# Shaping a minibinder against dihydrofolate reductase

Target, a gammaproteobacterial dihydrofolate reductase: MKCSCFIATSVDGYIATADDSVEWLTTSGKQGVDLGVNADMGFNYYLDTVDCMIMGRKCLEKLASFKLSAEQWPYRDLRIIALTSSLSQVPEGLPAPIELHSGDIQLLVKQLEQDGFKHAYIDGGATITGFLNKQLLNEITTTQAPILLGSGKPLFGLMSKSVAVVNPRAIVYDNDFVQISYTLSYHHN

Starting minibinder, 65 residues: MNIFQELSEFMRENPHLSAEDLIEKFKEIVEEYPERTTDEEARKQVMGLLKILIALLVSASDDDD

This is the structural model for those sequences.
Amino acid sequence: MKCSCFIATSVDGYIATADDSVEWLTTSGKQGVDLGVNADMGFNYYLDTVDCMIMGRKCLEKLASFKLSAEQWPYRDLRIIALTSSLSQVPEGLPAPIELHSGDIQLLVKQLEQDGFKHAYIDGGATITGFLNKQLLNEITTTQAPILLGSGKPLFGLMSKSVAVVNPRAIVYDNDFVQISYTLSYHHN
Amino acid sequence: MNIFQELSEFMRENPHLSAEDLIEKFKEIVEEYPERTTDEEARKQVMGLLKILIALLVSASDDDD
Repeated sequence: MKCSCFIATSVDGYIATADDSVEWLTTSGKQGVDLGVNADMGFNYYLDTVDCMIMGRKCLEKLASFKLSAEQWPYRDLRIIALTSSLSQVPEGLPAPIELHSGDIQLLVKQLEQDGFKHAYIDGGATITGFLNKQLLNEITTTQAPILLGSGKPLFGLMSKSVAVVNPRAIVYDNDFVQISYTLSYHHN
Repeated sequence: MNIFQELSEFMRENPHLSAEDLIEKFKEIVEEYPERTTDEEARKQVMGLLKILIALLVSASDDDD
């Protein structure tokens, strides 16, 4: 099964300020630019490529806090699994079913593959880093806002070793955002 | 003024709002703004932006569980 991420960063690799602010994503870049069909910067196209989603506990809790209606739900009908060892039940306020998983992410990926899933959307910085450290992440797509934050919450946490990336693809948007995709290349010696 | 223009003006006037406050404002406008009921295309655009902003906020959540 392919596992990938699709996430926005600053140029210097942060996904949020220290206080979890993301206002810099909405205020960065050239204002008043009509991106036309690119208004979502490829998010809907990416969602067409995935058939399940794996997110971290704080991602799930943030999502539940918004009290979304079914019409407001951003993740289509994807099967969603949240990784947690601390929650015993799914939070209230979700208009879609969510499954909890506490355990080996390699076994989770194997089970999803046996169930016929082909491409998982991996979300949350700590969850993405965990997949990297298990050599389970296959592709990274980052959309860089045209700002240097200088500090904040990095996309990648503590990695056990560096990982090479290959096969770059890039899109430069008219509002100065840059989207870059890489394939991860794991080496065993 | 359509819903999209109202949201754009609100963001310009409030450049330091948290994304949570932006989400609450978008939800209010989509659900309760009486003057927007006849502009279906603008409503769809605002709904699309709301979904993208939600996904951005969820993705940016730090977790270590």

At the site, the binder's third helix lay against a largely hydrophobic target surface that included V22, L25, F43, L63, F66 and P74. Its second helix met target K62, F66 and Q72, and its acidic tail reached target R57, K58 and K153.

All structures and changes in binding described here were computed, with nothing measured. Each variant was made from the current lead, initially the starting design, and compared with it. Changes always came in groups, so explanations involving a single residue are inferences.

## The tail and its surroundings

The first variant combined L to M at position 56, S to A at position 61 and D to S at position 63, and was predicted to be neutral. Methionine kept the helix 3 contact with target L25, and A61 stayed against target K58. S63 gave up a hydrogen bond to target T127 and moved against K153, while new contacts from binder D62 may have compensated. The starting design stayed.

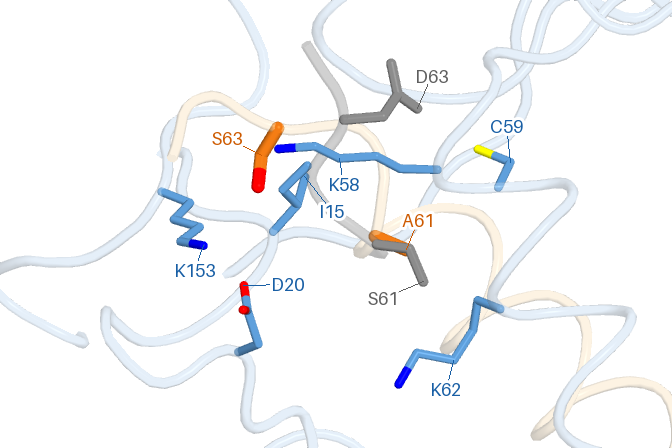
D to S at position 63 and S to A at position 61 near target K58, K62 and K153, with the old binder overlaid on the new pose (old side chains gray, new orange, target blue). Dashes in these pictures mark polar contacts in a single prediction; only those that persist from model to model count as bonds in the text.

Changing A to Y at position 19 and D to F at position 64 left the ranking about level. Y19, in helix 2, hydrogen-bonded to the backbone of target V22. In the tail, F64 settled against target A126, P154 and F156, whereas aspartate had made little contact. The added contacts did not explain the flat result, and neither change was kept.

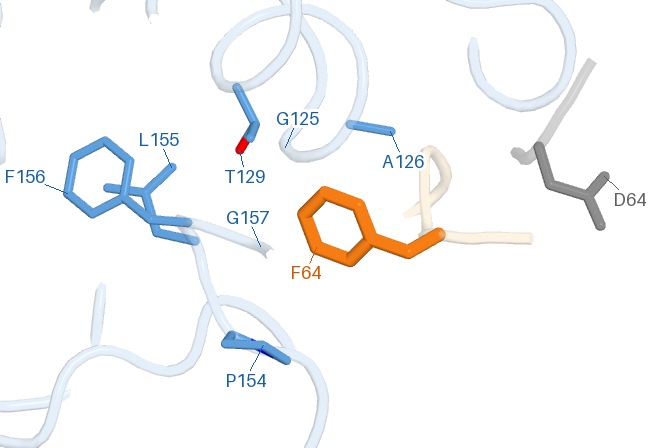
D to F at position 64 among target A126, P154 and F156, with the old binder overlaid on the new pose.

## Helices 2 and 3 around target F66 and Q72

With L to D at position 50 and K to Q at position 51, the design ranked worse. Both helix 3 residues made hydrogen bonds, D50 to target Q72 and Q51 to the backbone of target E71 and W73. However, leucine's packing against Q72 disappeared, as did binder E31's bond to it. Making this stretch more negative beside target E71 may also have hurt.

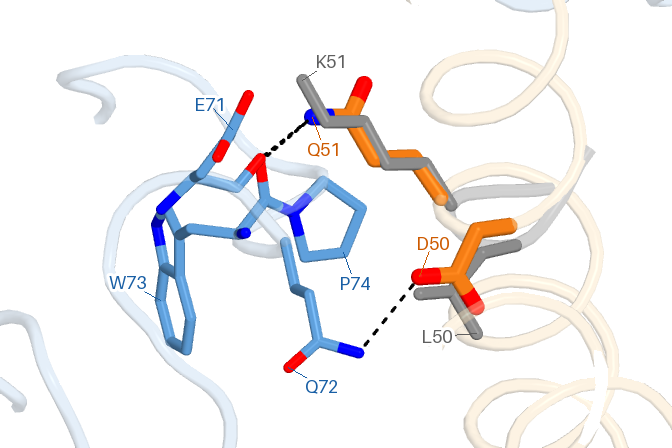
K to Q at position 51 and L to D at position 50 beside target E71, Q72, W73 and P74.

L to I at position 50, A to L at position 55 and D to E at position 62 were together predicted to be deleterious. Binder I50 and E31 both lost hold of target Q72. L55 reached beyond target F43 to P74 and Y75, while E62 still met target K153. The losses at Q72, or crowding at position 55, could account for the decline.

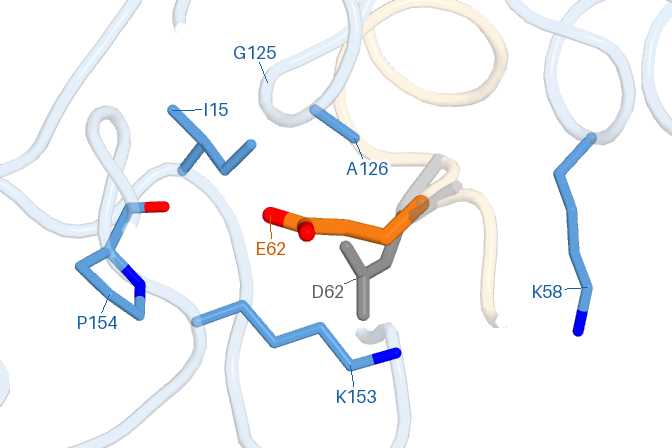
D to E at position 62 near target K58, A126 and K153.

The pairing of L to P at position 17 with K to R at position 27 was predicted to be neutral and was not retained. The loop proline lost only a glancing contact with target E23. Arginine preserved lysine's bond to the target F66 backbone and added bonds to K67 and Q72, suggesting that either long hydrogen-bond donor suited this edge.

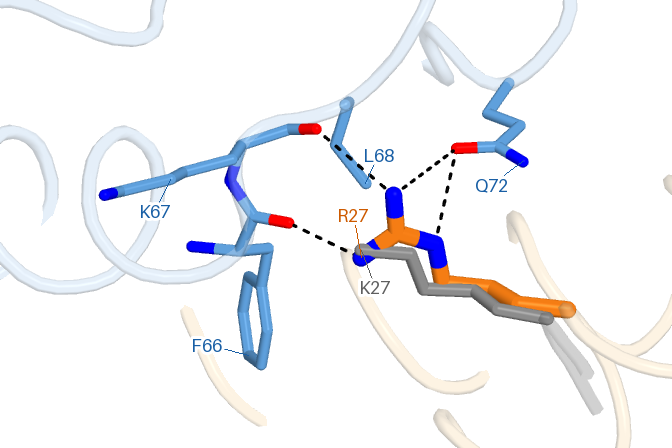
K to R at position 27 beside target F66, K67 and Q72.

A variant carrying M to P at position 47 and I to F at position 54 ranked far worse. Previously, M47 had rested against target E71 and Q72, and I54 against target F66, L68 and P74. The new complex could not be placed reliably. Proline may have disrupted helix 3, or phenylalanine may have been too bulky.

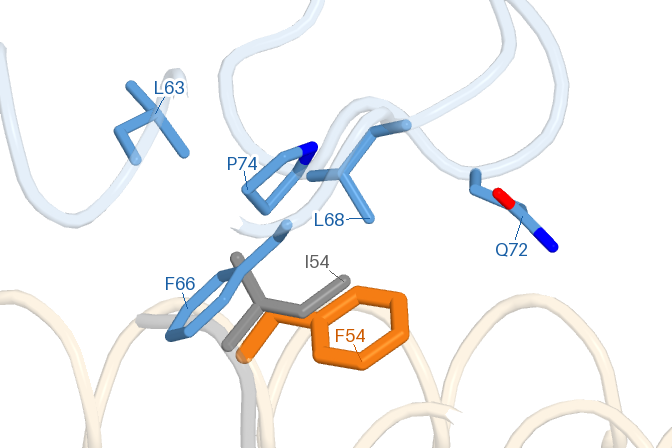
I to F at position 54 with target F66, L68 and P74.

Changing I to L at position 54, V to I at position 58 and A to E at position 60 was predicted to be strongly deleterious. No dependable binding geometry emerged, so new contacts could not be read. V58 had fitted against target C59 and L63, and A60 had lain near target I15, A16 and D20. Altered hydrophobic shapes or an acid near D20 were plausible causes.

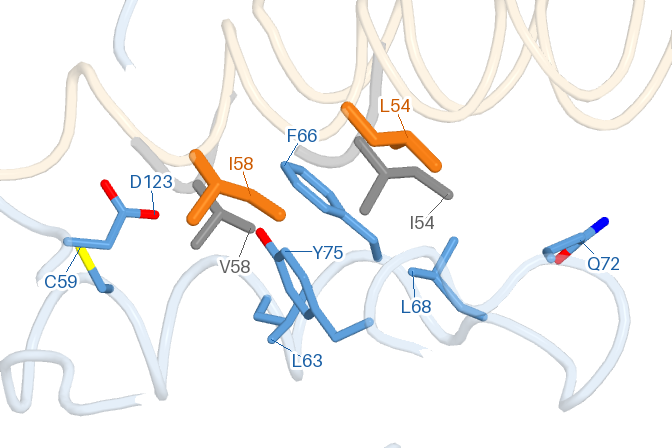
V to I at position 58 and I to L at position 54 with target C59, L63, F66 and L68.

## The flanks of helix 3

P to R at position 15, L to F at position 50 and I to W at position 52 gave a variant that ranked better. Where isoleucine had met only target D40, tryptophan also reached M41 and F43, plausibly burying more nonpolar surface. F50 kept the contact with target Q72, and loop residue R15 engaged target E23. Although binder R43 lost its salt bridge to target E71, this became the current lead.

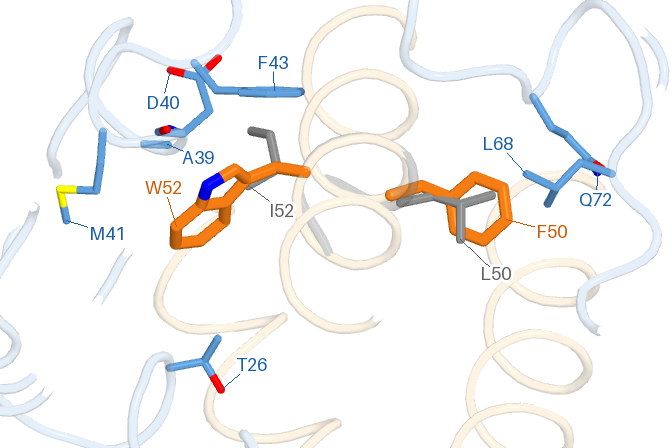
I to W at position 52 and L to F at position 50 near target D40, M41, F43 and Q72.

The variant with S to L at position 8 and L to Y at position 57 was inferior by the score. L8 only grazed target V33, and Y57 met target V22 and F66 just as leucine had. Binder E20 lost its contacts with target S65 and F66, so the larger ring may have disturbed neighbouring packing.

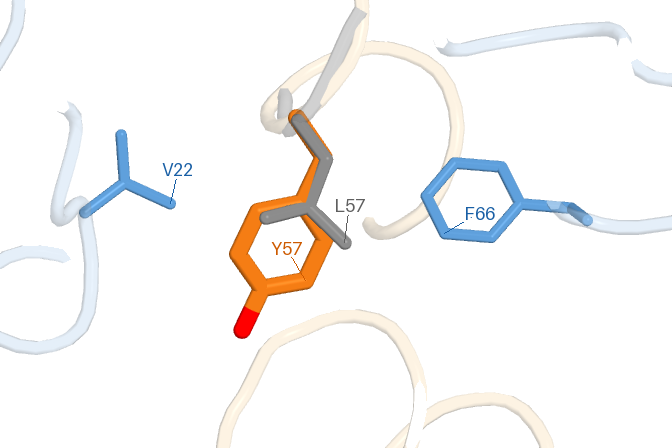
L to Y at position 57 beside target V22 and F66.

K to L at position 27 together with L to S at position 57 ranked much worse. Leucine could not replace lysine's hydrogen bonds to the backbone of target F66 and K67, and the small, polar serine no longer reached target V22. Either loss could have mattered.

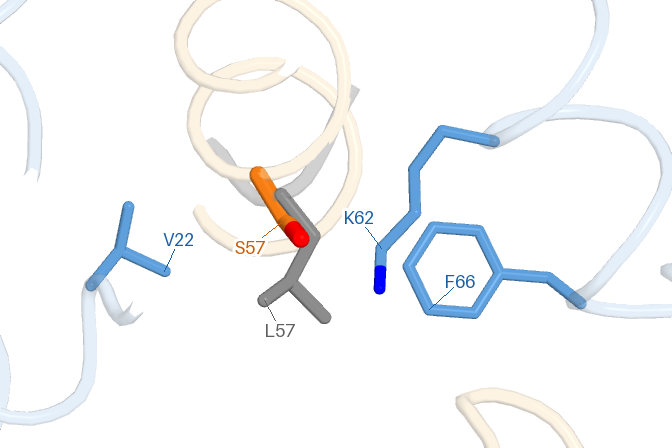
L to S at position 57 near target V22, K62 and F66.

## Helix 1, its adjoining loop and the C-terminal region

Introducing Q to H at position 5 and E to M at position 24 was predicted to be deleterious. H5 skimmed target G32 as glutamine had, and M24 added only a faint contact with target F66. The contacts offered no clear explanation.

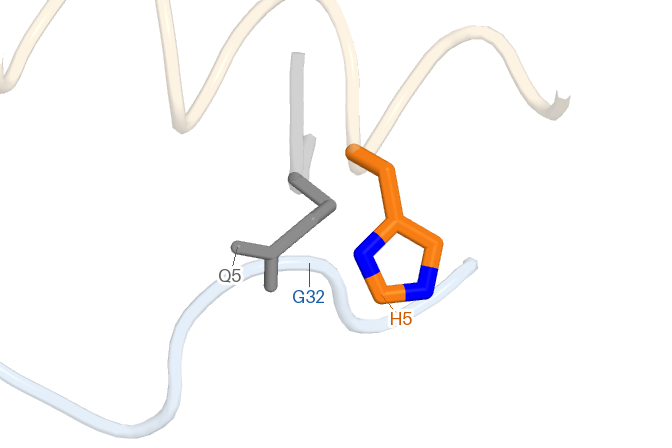
Q to H at position 5 near target G32, with the old binder overlaid on the new pose.

With Q to E at position 5 and D to N at position 63, the design was superior by the score. Marginal contacts became firmer, between E5 and target G32 and between N63 and target K153. Binder L22 and Q45 also engaged target V22 and A39 respectively, suggesting closer seating overall. Both changes entered the current lead.

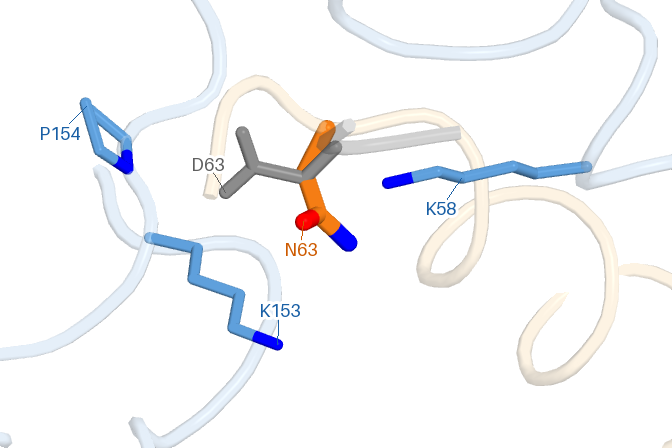
D to N at position 63 near target K58, K153 and P154.

R to V at position 15, E to K at position 31 and A to V at position 60 ranked far worse as a set. In the current lead, R15 touched target T27 and formed a salt bridge with E23, and valine did neither. K31 made no stable contact. V60 pressed against target I15, A16 and V22, perhaps displacing binder L22, which lost its contact with V22.

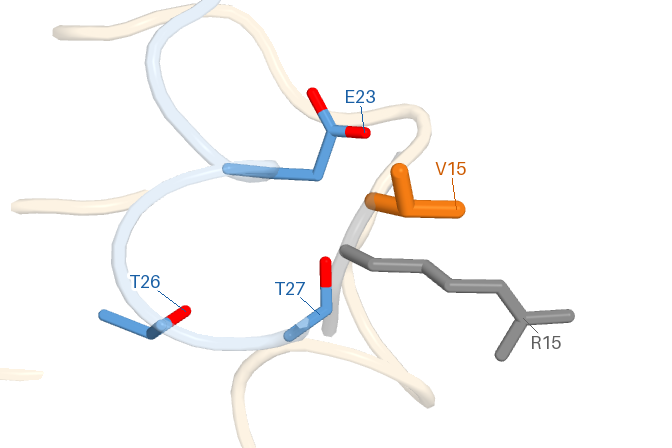
R to V at position 15 beside target E23, T26 and T27.

Changing M to A at position 11 and K to R at position 51 produced a variant inferior by the score. A11 met target E23 instead of T26, while R51 kept the bond to the target E71 backbone but left Q72. Binder F4 also came away from target G32, V33 and D34, suggesting that helix 1 had shifted.

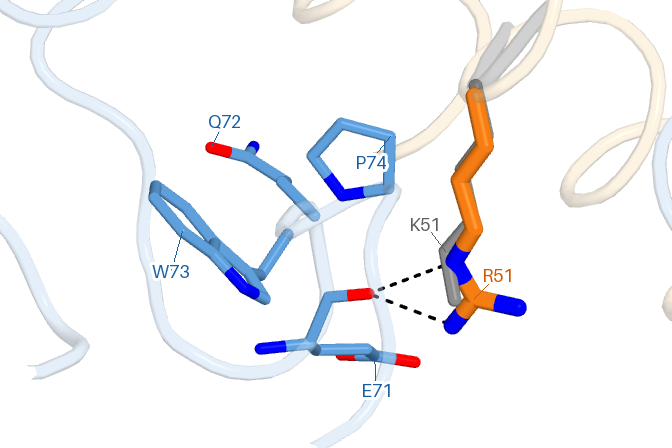
K to R at position 51 beside target E71, Q72, W73 and P74.

The combination of R to P at position 15 and D to H at position 64 was predicted to be highly deleterious. Restoring proline removed the salt bridge with target E23, and binder F4 again lost target G32 through D34. H64, like the aspartate, hardly engaged the target, making position 15 the likelier cause.

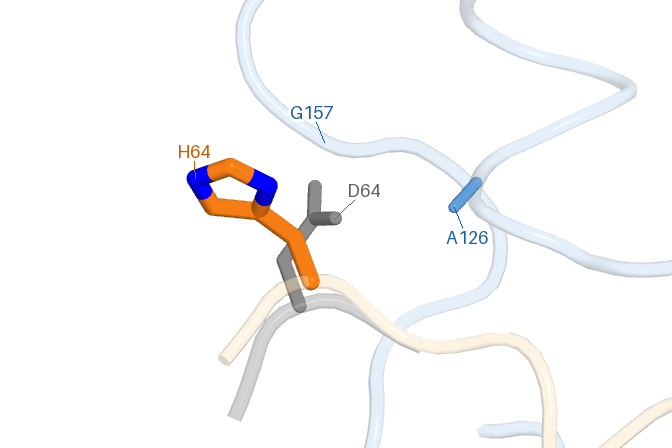
D to H at position 64 near target A126 and G157.

L to Q at position 49 and S to G at position 59 were jointly predicted to be beneficial, and both were kept. Q49 replaced a marginal leucine contact with a hydrogen bond to the target A39 backbone. Glycine surrendered serine's bond to target D123 and its close contact with I7, but may have let helix 3 settle differently. Binder F4 gained target L35 and binder D64 formed a salt bridge with target K58, although binder W52 left target F43.

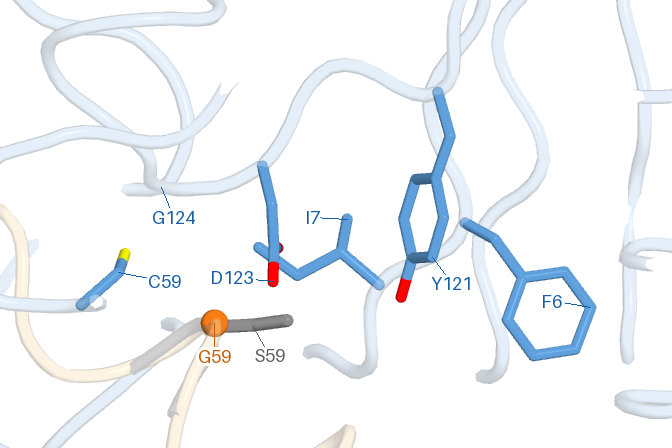
S to G at position 59 near target I7, C59, D123 and G124.

## The whole interface

That last variant was the best overall and ranked far better than the start, with a confidently predicted interface. Its retained changes gave it E5, R15, Q49, F50, W52, G59 and N63.

Final sequence: MNIFEELSEFMRENRHLSAEDLIEKFKEIVEEYPERTTDEEARKQVMGQFKWLIALLVGASDNDD

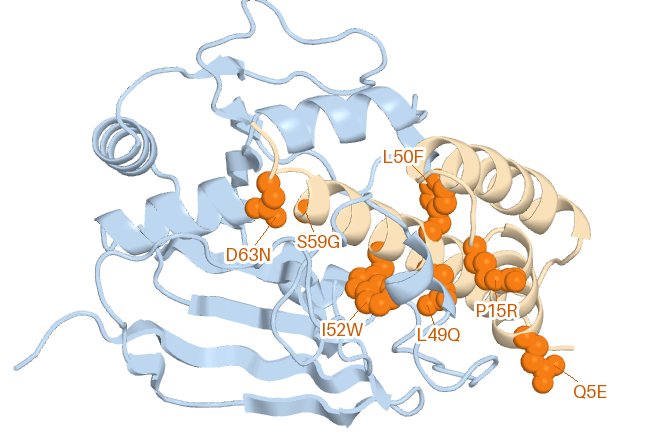
The final complex, with the target pale blue, the binder pale orange and side chains that differ from the start as orange spheres.

The predictions favored a hydrophobic face on helix 3, with binder I54, L57 and V58 against target V22, C59, L63, F66 and P74. Around it, the best design had aromatics at positions 50 and 52 and small residues at 55, 59 and 60. Its edges carried hydrogen-bond donors at 27, 49 and 51 for the target backbone, and arginine at 15 for target E23. Binder F4 and M11 seated helix 1, while a polar, acidic tail met target K58 and K153.

Bearing in mind that no change was tested alone, the predictions argued against proline within helix 3, reshaping the aliphatic residues at 54, 57 and 58, enlarging A55 or A60, replacing R15 or K51, and removing the donor at 27. They favored preserving this fit over simply adding side-chain contact.